# Shaping an antibody against the SCP2 domain of hydroxysteroid dehydrogenase-like protein 2

A methionine sits beside a phenylalanine on a helix of the SCP2 domain of Xenopus laevis hydroxysteroid dehydrogenase-like protein 2, offering a flexible, oily side chain to several loops of an antibody Fv.

Target: ASPLQETFKAIERSVNEEAVKSTQGIYQFVLSGEESGNWFLDLKNDKGGVGKGEPSTKADVVMSMDSGDFIKMFAGKMKPTMAFMSGKLKIKGDMGLALKLEKILGQMN

Starting Fv: VH: QVQLQQSGPRLVRPSQTLSLTCAISGDSINSKYSSFSWIRQSPSRGLEWLGRTMYYGDWLNDYAVSVKSRITVNPDTSRNQFTLQLNSVTPEDTALYYCARQIYFFTSKTVIRKHYWGQGTLVTVSS VL: QSALTQPASVSGSPGQSITISCTGTSSGIIGGYNVNWYQQHPDKAPKVLLYEDSKRASGVSSRFSGSKSGNTASLTISGLQAEDQADYHCSSSSSKDGVVFGGGTKLTVL

Modelled complex:
């Protein structure tokens, strides 16, 4: 599996009912660069989930970045706020949900 | 009210280091998440972003590829300023230099940015 | 040589609407990254008009609006006024090049 696919598998392992209850949001990731594509993280419906493509219901926040930078961010090598301020991460929609992602990342690492 | 005041020499000899200072009043440089940038402008190249230092609870520097080997941007919290050092200058570094600050205000739904610019410093590099 | 292309000049009459384009040369430099717009009057520092594609900076008139489609960003000025005569710059960030500015557009109000 590619490094990006392994990253999403790791994210999926962190999805549970507590994460859904505490987050209540759907994330769309729009990734560019070496491994381009769309992915989603559903922390709003049912037990949550991760998938390739678009979520079944409209995303509350869309996060766009280079796939290599995305991998670094979820590996804990780049803080989401730093990525946002440096322009590596573009955020459209609910900023509160985007900020909650740092908490989710902390639980993964 | 946040204000940025630039200082530094207006004439620098080739091969020397260009040093500029941007002093900030009305707020501390480490009180709010902020980006502190140097941008220059010349008739031949237009606006050029050179680099920045960013505060987000910690400090990080980021430099343009074209000057990365020669540039340093440093915060100085004790003097409430940030600086530009550009080594080994040539006449091609002649430009109007600006400092700028972006302050980030995170809300539950969005981020609001406030932008502040210094007055500009024209620096000539010649013998 | 800029990765962002703007027309060198545009003109319009008072009351009209005009649009200034900012087109990336390739690789989604516009579509994947935030675009800012700046106004610069002679002998003045640039002033941020729009950030994050379309958000107006504090104090900026609603006559200024921004949009993006594909690899092109657009600044639209409605109800053109004499004081709008200035240079206009766009910028975009890039993961490898940092912040890149377009070449600038001189707006003349006739």
């Amino acid at each position: 599996a590619s490094p990006l696919q392994e990253t999403f598998k790791a994210i999926e392992r962190s999805v549970n009912e507590e994460a859904v209850k505490s987050t209540q949001g759907i994330y769309q990731f729009v990734l560019s660069g070496e491994e381009s594509g769309n992915w989603f993280l559903d922390l709003k419906n049912d037990k949550g989930g991760v998938g390739k493509g678009e979520p079944s219901t409209k995303a509350d926040v869309v996060m766009s970045m280079d796939s290599g930078d995305f991998i670094k961010m979820f590996a804990g090598k780049m803080k989401p706020t730093m990525a946002f301020m440096s322009g590596k991460l573009k955020i459209k929609g609910d900023m509160g949900l985007a900020l909650k992602l740092e908490k989710i990342l902390g639980q993964m690492n | 009210q946040v204000q940025l005041q630039q200082s530094g020499p207006r004439l620098v000899r080739p091969s020397q280091t260009l040093s500029l200072t941007c002093a900030i009043s009305g707020d501390s440089i480490n009180s709010k998440y902020s980006s502190f940038s140097w941008i220059r402008q010349s008739p031949s190249r237009g606006l050029e972003w050179l680099g920045r230092t960013m505060y987000y609870g910690d400090w990080l520097n980021d430099y343009a590829v074209s000057v990365k080997s020669r540039i340093t941007v440093n915060p100085d919290t004790s003097r409430n300023q940030f600086t530009l050092q550009l080594n080994s200058v040539t006449p091609e570094d002649t430009a109007l230099y600006y400092c700028a600050r972006q302050i980030y205000f995170f809300t539950s739904k969005t981020v609001i940015r406030k932008h502040y610019w210094g007055q500009g410093t024209l620096v000539t590099v010649s013998s | 040589q800029s990765a962002l292309t703007q027309p060198a000049s545009v003109s319009g009459s008072p009351g009209q609407s005009i649009t200034i384009s900012c087109t990336g040369t390739s690789s989604g430099i516009i579509g994947g990254y935030n675009v800012n717009w700046y106004q610069q009057h002679p002998d003045k520092a640039p002033k941020v008009l729009l950030y994050e594609d379309s958000k107006r900076a504090s104090g900026v008139s609603s006559r200024f609006s921004g949009s993006k489609s594909g690899n092109t960003a657009s600044l639209t000025i409605s109800g053109l006024q004499a004081e709008d005569q200035a240079d206009y710059h766009c910028s975009s960030s890039s993961s490898k090049d940092g912040v890149v500015f377009g070449g600038g557009t001189k707006l003349t109000v006739l």

All structures and outcomes here are model predictions, and none comes from an experiment. Numbering is sequential along each chain. Antibody residues carry VH or VL, and unprefixed residues belong to the target. Each mutant is built on and compared with the template, the best design so far, which changes only where stated.

## VH Ser35 to Met, Arg52 to Tyr, Met54 to His; VL Glu52 to Phe

VH Arg52 hydrogen-bonds to the backbone of target Ser86, and VH Met54 rests against Met85 and Ser86. VH Ser35 grazes Met85, and VL Glu52 grazes Phe84. The mutant is predicted to bind far worse. No reliable pose emerges, perhaps because bulkier or stiffer side chains crowd the helix.

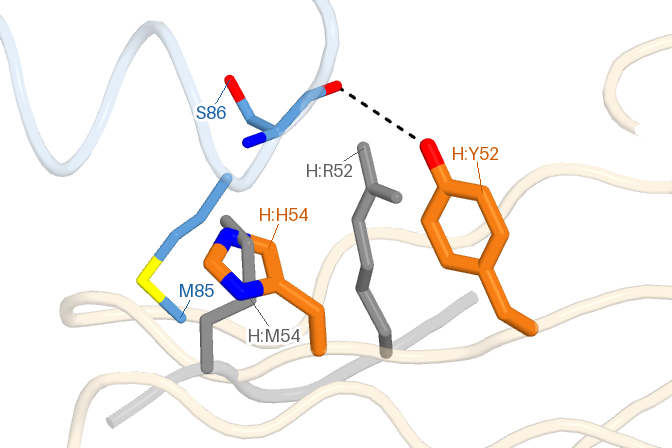
VH Met54 to His and Arg52 to Tyr near Met85 and Ser86, with old side chains gray, new ones orange and target residues blue. Dashes in these pictures mark polar contacts in a single prediction; the text counts only contacts that most of the models share.

## VH Lys109 to Tyr, Thr110 to Ser, Val111 to Ile; VL Ser95 to Arg

In CDR-H3, VH Lys109 forms a salt bridge with Asp94 and a backbone hydrogen bond with Met95, while VH Val111 covers Phe84 and Met95. VH Thr110 skims Met95, and VL Ser95 skims Lys88. These mutations are predicted to weaken binding. VL Arg95 pairs with Asp66, but both lysine interactions vanish and VH Phe106 leaves Phe84 and Leu99, suggesting a loosened CDR-H3.

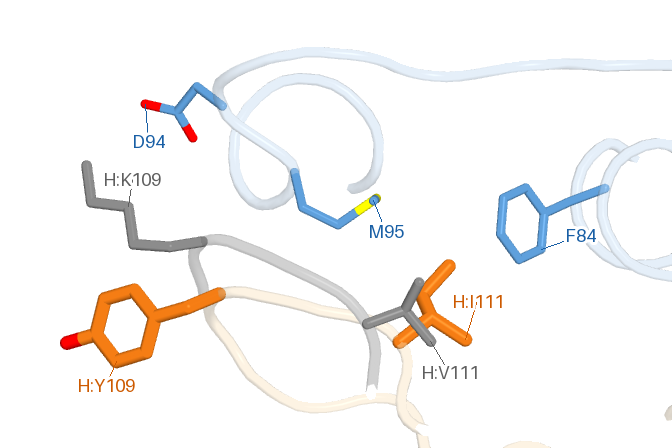
VH Val111 to Ile and Lys109 to Tyr beside Phe84, Asp94 and Met95.

## VH Tyr55 to Leu, Phe106 to Ile, Thr110 to Met; VL Ser95 to Lys

VH Phe106 nestles among Phe84, Met95 and Leu99; the other three make only glancing contacts. In silico, this mutant underperforms badly. The isoleucine scarcely reaches the hydrophobic patch, and VH Arg52 loses its hydrogen bond. A new salt bridge from VL Lys95 to Asp66 apparently cannot compensate.

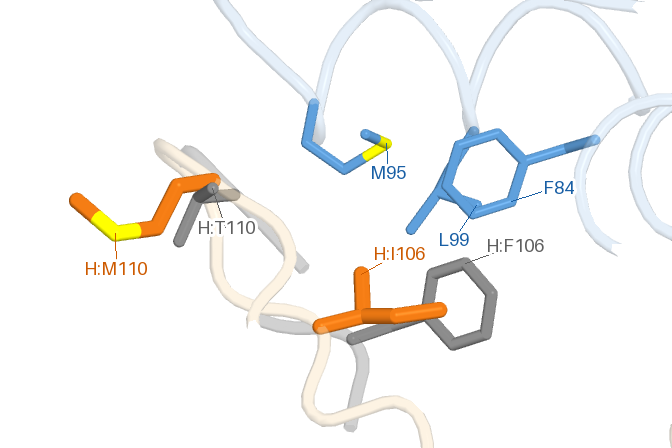
VH Phe106 to Ile and Thr110 to Met with Phe84, Met95 and Leu99.

## VH Arg52 to Leu, Tyr56 to Ser, Val111 to Ile; VL Asn34 to Asp

VH Arg52 bonds to Ser86, VH Tyr56 leans on Lys79 and Met82, VH Val111 covers Phe84 and Met95, and VL Asn34 brushes Lys90. Predicted binding weakens. VH Ser56 hydrogen-bonds to Lys79 and Thr81, and VL Asp34 pairs with Lys90. Leucine, however, cannot supply arginine's hydrogen bond, a plausible source of the loss.

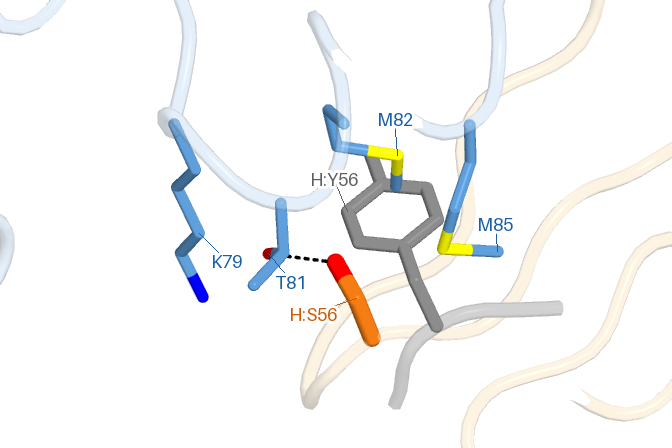
VH Tyr56 to Ser near Lys79, Thr81, Met82 and Met85.

## VH Val111 to Phe, Arg113 to Ile

VH Val111 lies against Phe84 and Met95, while VH Arg113 just reaches Phe84. The pair is predicted to be harmless. Phenylalanine keeps both of valine's partners and isoleucine has no stable contact, so VH position 111 seems to have room for a larger hydrophobic group.

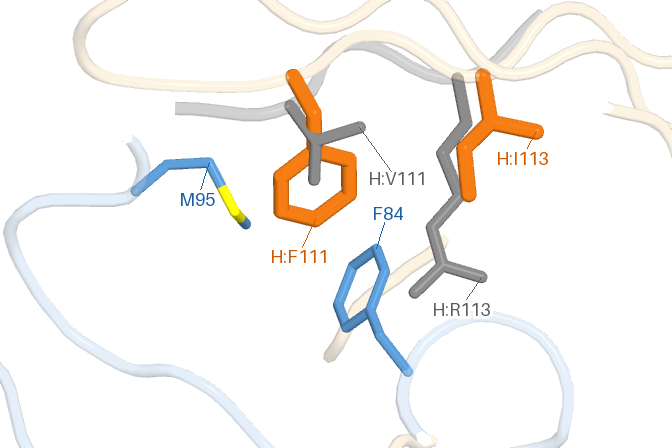
VH Val111 to Phe and Arg113 to Ile beside Phe84 and Met95.

## VH Asn30 to Asp, Met54 to Leu, Ser108 to Asp; VL Lys96 to Ser

VH Met54 contacts Met85 and Ser86, and VH Ser108 bonds backbone to backbone with Gly96; the others have no lasting contact. Predicted binding is about unchanged. Leucine preserves methionine's packing, and the Gly96 bond passes to VH Lys109, which releases Met95, probably an even exchange.

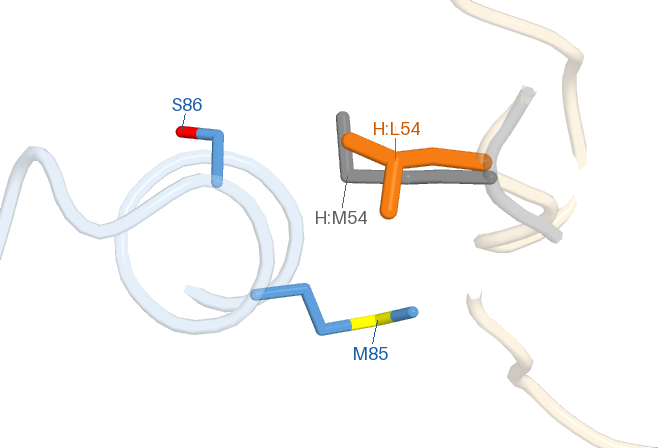
VH Met54 to Leu against Met85 and Ser86.

## VH Leu60 to Val; VL Gly31 to Gln

VH Leu60 rests on Met82, and VL Gly31 grazes Lys90. This mutant is predicted to bind worse. Valine still reaches Met82, glutamine finds no steady partner, and some contacts appear elsewhere, leaving the decline unexplained.

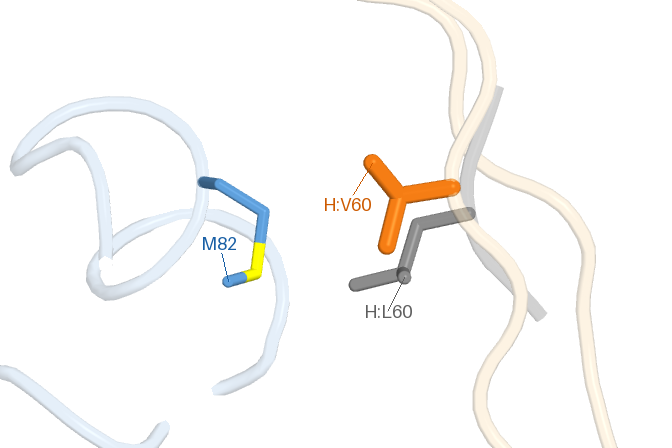
VH Leu60 to Val beside Met82.

## VH Tyr33 to Ser, Thr107 to Ser

In CDR-H1, VH Tyr33 presses on Thr81 and Met85; in CDR-H3, VH Thr107 skims Met95 and Gly96. Together the mutations are predicted to strengthen binding, and this mutant becomes the template. VH Ser33 retains Met85, while VH Met54 gains Met82, VH Tyr56 gains Thr81 and VL Glu52 gains Phe84. Removing bulk may let neighboring loops settle against the helix.

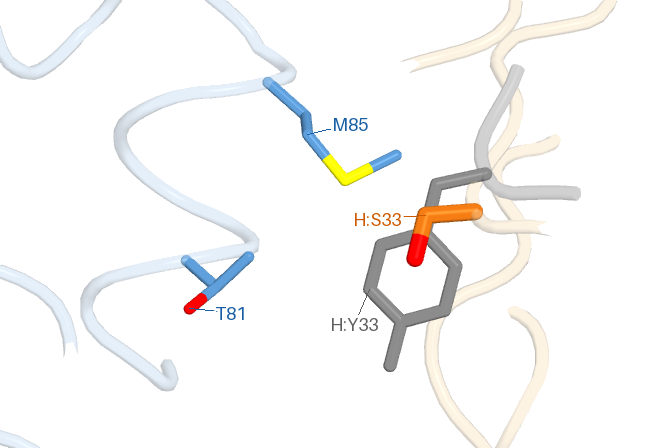
VH Tyr33 to Ser with Thr81 and Met85.

## VH Met54 to Ser, Tyr104 to Val, Lys109 to Ile; VL Asp53 to Gln

VH Met54 spans Met82, Met85 and Ser86. VH Tyr104 covers Phe84 and Met85, hydrogen-bonding to the latter's backbone. VH Lys109 and VL Asp53 form salt bridges with Asp94 and Lys90, respectively. The combination is predicted to be very harmful. It yields no dependable pose, probably because packing and charge pairing are stripped away together.

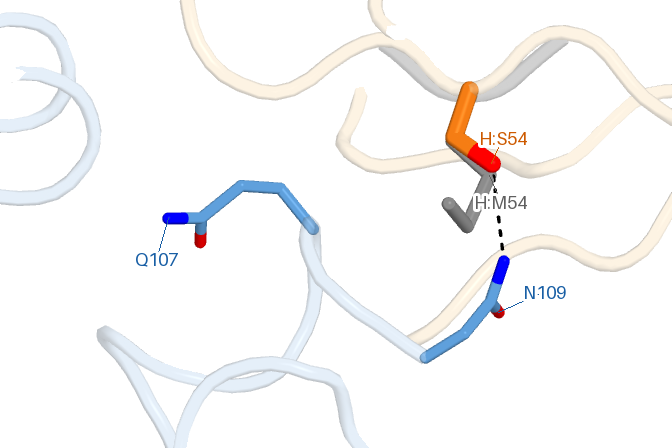
VH Met54 to Ser, with the old binder laid onto the new pose and target Gln107 and Asn109 drawn.

## VH Met54 to Leu, Leu60 to Ser, Tyr104 to Phe; VL Asn34 to Pro

The three VH residues line the helix between Met82 and Ser86, and VL Asn34 lies against Lys90. In silico, the mutant roughly matches the template. VH Leu54 and VH Phe104 preserve their packing, VH Ser60 nearly loses Met82, and VL Pro34 meets Gly87. The tyrosine's hydrogen bond appears dispensable.

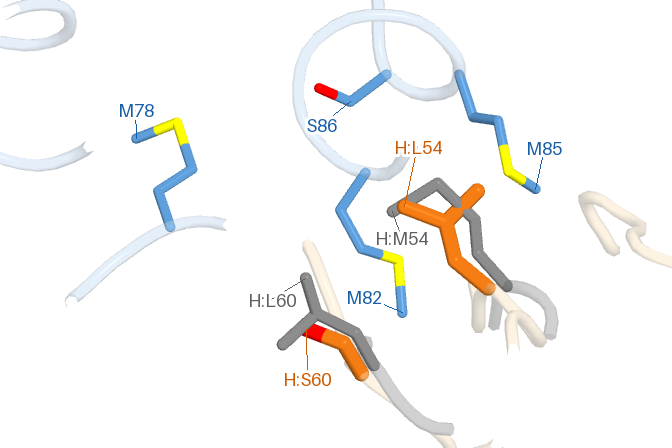
VH Met54 to Leu and Leu60 to Ser near Met82, Met85 and Ser86.

## VH Ser33 to Pro, Ser107 to Asn, Ser108 to Lys, Arg113 to Lys

VH Ser33 touches Met85 and VH Ser108 bonds to Gly96; the other two contact the target faintly. The mutant underperforms in silico. Both main contacts survive, but VL packing against Lys90 and Gly87 disappears. The Fv may shift, though no single cause stands out.

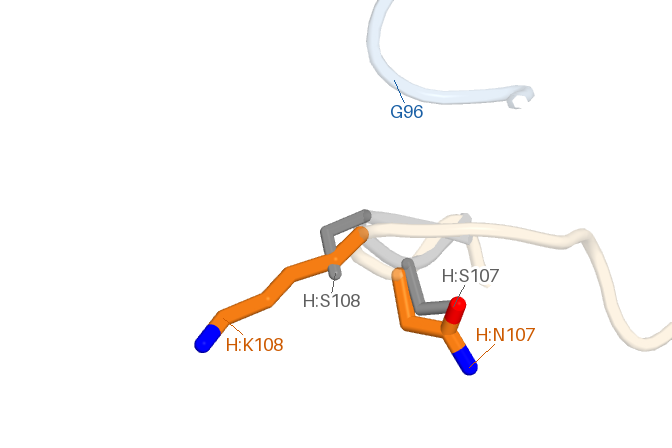
VH Ser108 to Lys and Ser107 to Asn beside Gly96.

## VH Ser107 to Asp, Ser108 to Asp; VL Gly32 to Asp, Ser93 to Asp

The VH serines sit by Gly96, VL Gly32 brushes Lys90, and VL Ser93 rests on Gly87. The added acids are predicted to be harmless. None forms a salt bridge, and VH Asp108 keeps the Gly96 bond, presumably because that bond uses only backbone atoms.

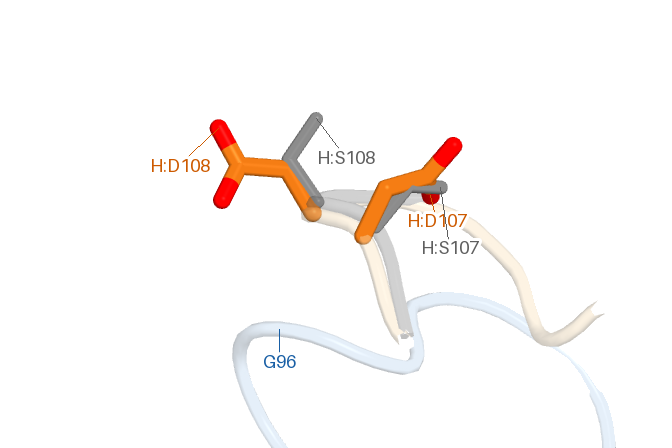
VH Ser108 to Asp and Ser107 to Asp near Gly96.

## VH Ser35 to Val, Lys109 to Ala; VL Tyr33 to Ala, Glu52 to Leu

VH Lys109 holds Asp94 and Met95, and VL Glu52 contacts Phe84. VH Ser35 skims Met85, and VL Tyr33 skims the region around Lys88. Binding is predicted to be worse. VH Val35 gains Met85, but alanine loses both lysine interactions and VH Phe106 leaves Met95, again suggesting that the lysine steadies CDR-H3.

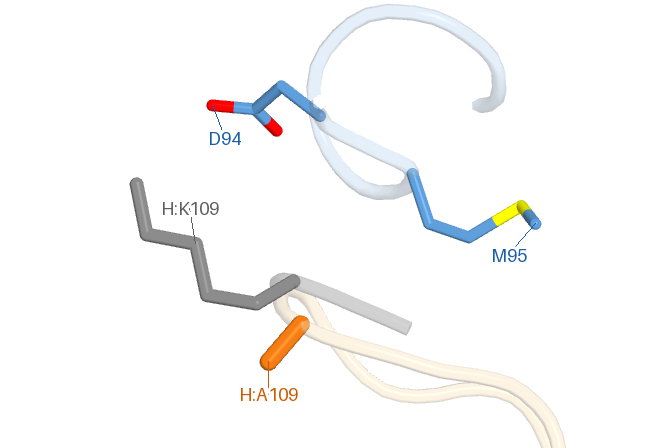
VH Lys109 to Ala with Asp94 and Met95.

## VH Tyr104 to Phe; VL Gly31 to Val, Gly32 to Tyr, Ser93 to Gly

VH Tyr104 covers Phe84 and Met85, both VL glycines graze Lys90, and VL Ser93 touches Gly87. The mutant is predicted to bind slightly better and becomes the template. VH Phe104 keeps the packing without the hydrogen bond, and VL Gly93 loses contact. VL Tyr32 reaches Val30 and Ser32 on a target strand, an extension that may explain the gain.

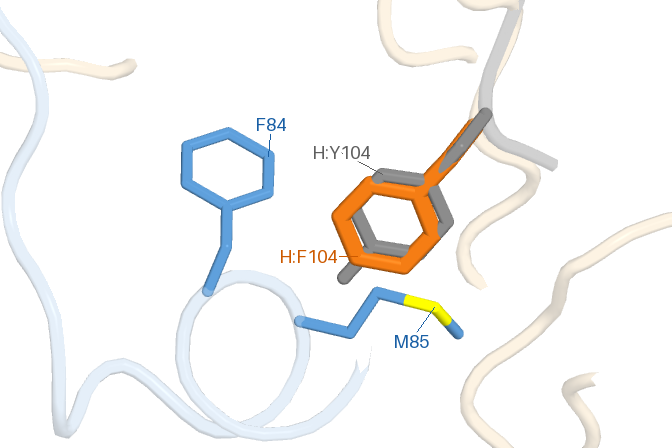
VH Tyr104 to Phe against Phe84 and Met85.

## VH Ser33 to Pro, Met54 to Ile, Tyr56 to Asp; VL Ile30 to Leu

All three VH residues touch Met85, with VH Tyr56 also covering Lys79, Thr81 and Met82; VL Ile30 has no steady partner. The set is predicted to be slightly helpful and enters the template. VH Asp56 adds a salt bridge to Lys79 and hydrogen bonds to Lys79 and Thr81, while VL Asp53 gains Lys92. An acid probably suits this polar end of the helix.

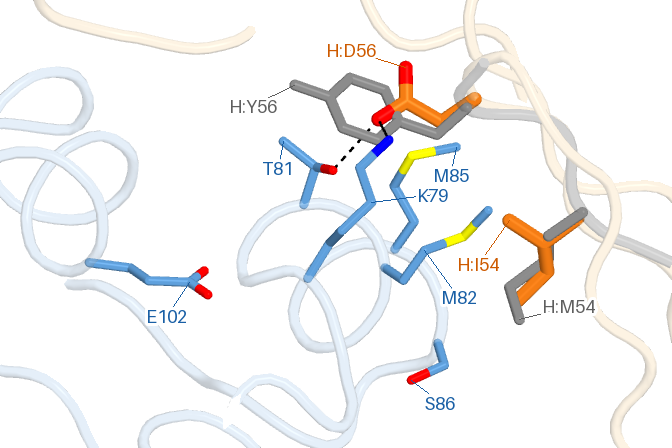
VH Tyr56 to Asp and Met54 to Ile near Lys79, Thr81, Met82, Met85 and Ser86.

## VL Tyr33 to His, Ser95 to Glu

Both original residues lightly touch Asp66 and Lys88. The mutations are predicted to be harmful. VL Glu95 places a negative charge near Asp66, and VL Tyr32 loses Val30 and Ser32. Repulsion and lost strand packing may both contribute.

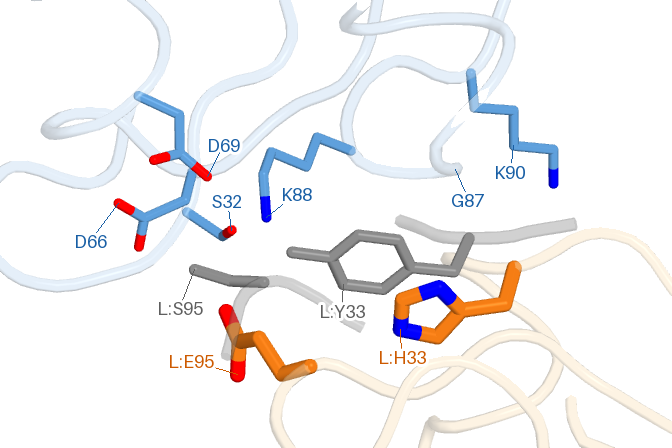
VL Tyr33 to His and Ser95 to Glu near Ser32, Asp66, Lys88 and Lys90.

## VH Ile54 to Met, Arg113 to Gln; VL Val31 to Gly, Tyr32 to Lys

VH Ile54 spans Met82, Met85 and Ser86, and VH Arg113 now rests on Phe84. VL Val31 brushes Lys90, while VL Tyr32 covers Val30, Leu31 and Ser32. The mutant is predicted to bind worse. Methionine keeps the helix contacts, but glutamine hardly reaches Phe84 and lysine retains only Ser32, so reduced packing is a likely cause.

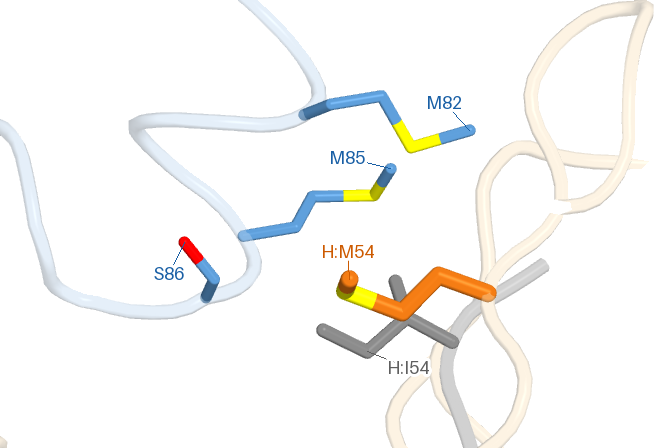
VH Ile54 to Met beside Met82, Met85 and Ser86.

## VH Ile54 to Leu, Ser108 to Asp; VL Val31 to Gly, Ser95 to Lys

VH Ile54 sits on the helix, VH Ser108 bonds to Gly96, and the VL residues make marginal contacts. Predicted binding holds about level. Both VH positions keep their partners, and VL Lys95 pairs with Asp66, a gain perhaps offset by VH Phe106 leaving Met85 and Leu99.

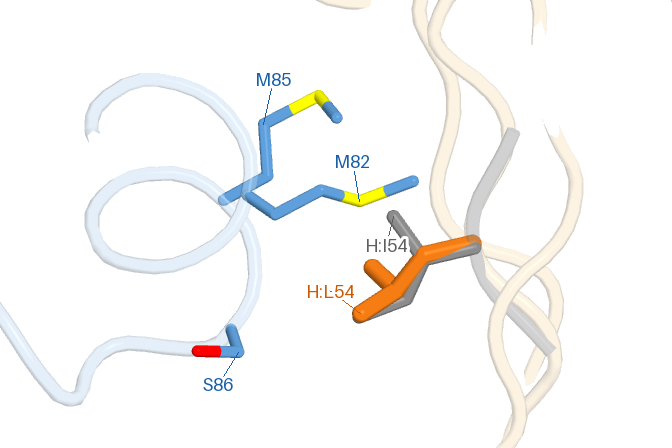
VH Ile54 to Leu with Met82, Met85 and Ser86.

## VL Val31 to Asp, Tyr32 to Leu, Asp53 to Arg, Ser95 to Tyr

VL Asp53 bridges Lys90 and Lys92, and VL Tyr32 covers the strand around Leu31. VL Val31 skims Lys90, and VL Ser95 skims Asp66 and Lys88. In silico, this mutant underperforms. VL Leu32 and VL Tyr95 reach Asp66, and VL Asp31 hydrogen-bonds to Lys90, but VL Arg53 faces both lysines. Repulsion probably outweighs the new contacts.

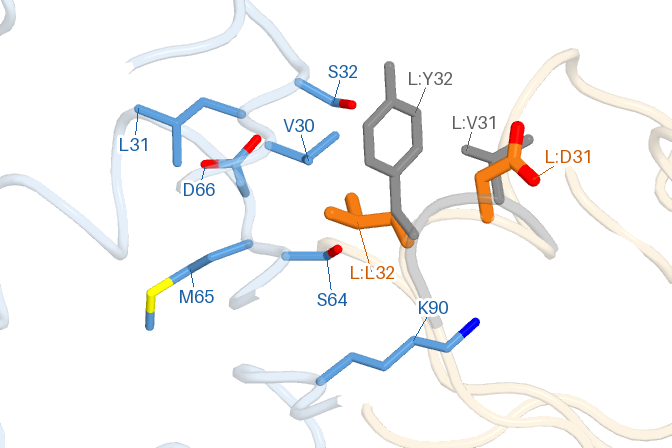
VL Tyr32 to Leu and Val31 to Asp near Ser32, Ser64, Met65, Asp66 and Lys90.

## The resulting design and what the target wants

The best design is the template that emerges when VH Asp56 is introduced, and it is predicted to bind far better than the start. Its VH carries Tyr33 to Pro, Met54 to Ile, Tyr56 to Asp, Tyr104 to Phe and Thr107 to Ser. Its VL carries Ile30 to Leu, Gly31 to Val, Gly32 to Tyr and Ser93 to Gly.

Final Fv: VH: QVQLQQSGPRLVRPSQTLSLTCAISGDSINSKPSSFSWIRQSPSRGLEWLGRTIYDGDWLNDYAVSVKSRITVNPDTSRNQFTLQLNSVTPEDTALYYCARQIFFFSSKTVIRKHYWGQGTLVTVSS VL: QSALTQPASVSGSPGQSITISCTGTSSGILVYYNVNWYQQHPDKAPKVLLYEDSKRASGVSSRFSGSKSGNTASLTISGLQAEDQADYHCSSGSSKDGVVFGGGTKLTVL

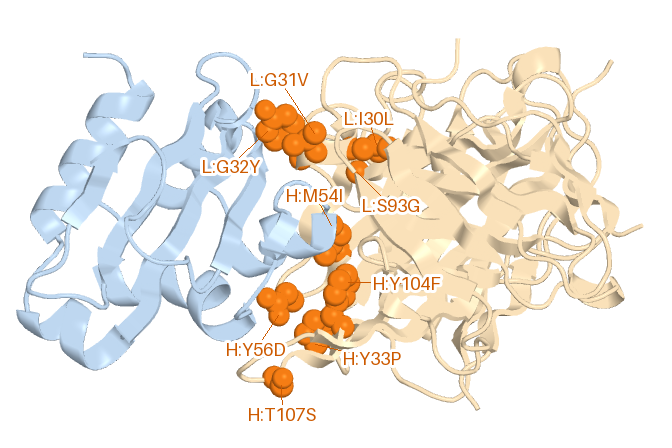
The whole final complex, with the target pale blue, the binder pale orange and side chains that differ from the start as orange spheres.

Because mutations come in groups, individual preferences are inferences. The predictions favor a hydrophobic center over Met82, Phe84, Met85, Met95 and Leu99: aromatic rings at VH positions 104 and 106, nonpolar side chains at VH 54, 60 and 111, and a compact residue at VH 33.

Around that center, they favor VH Arg52 for the Ser86 backbone, VH Lys109 near Asp94, and CDR-H3 backbone bonding along Met95 and Gly96. Acids at VH 56 and VL 53 complement the target's lysines, and tyrosine at VL 32 extends the interface onto a strand.

The predictions disfavor shrinking the central rings, replacing VH Arg52 or VH Lys109, and placing a positive charge at VL 53 or a negative one at VL 95. They favor preserving the central contacts over trading them for new salt bridges at the rim.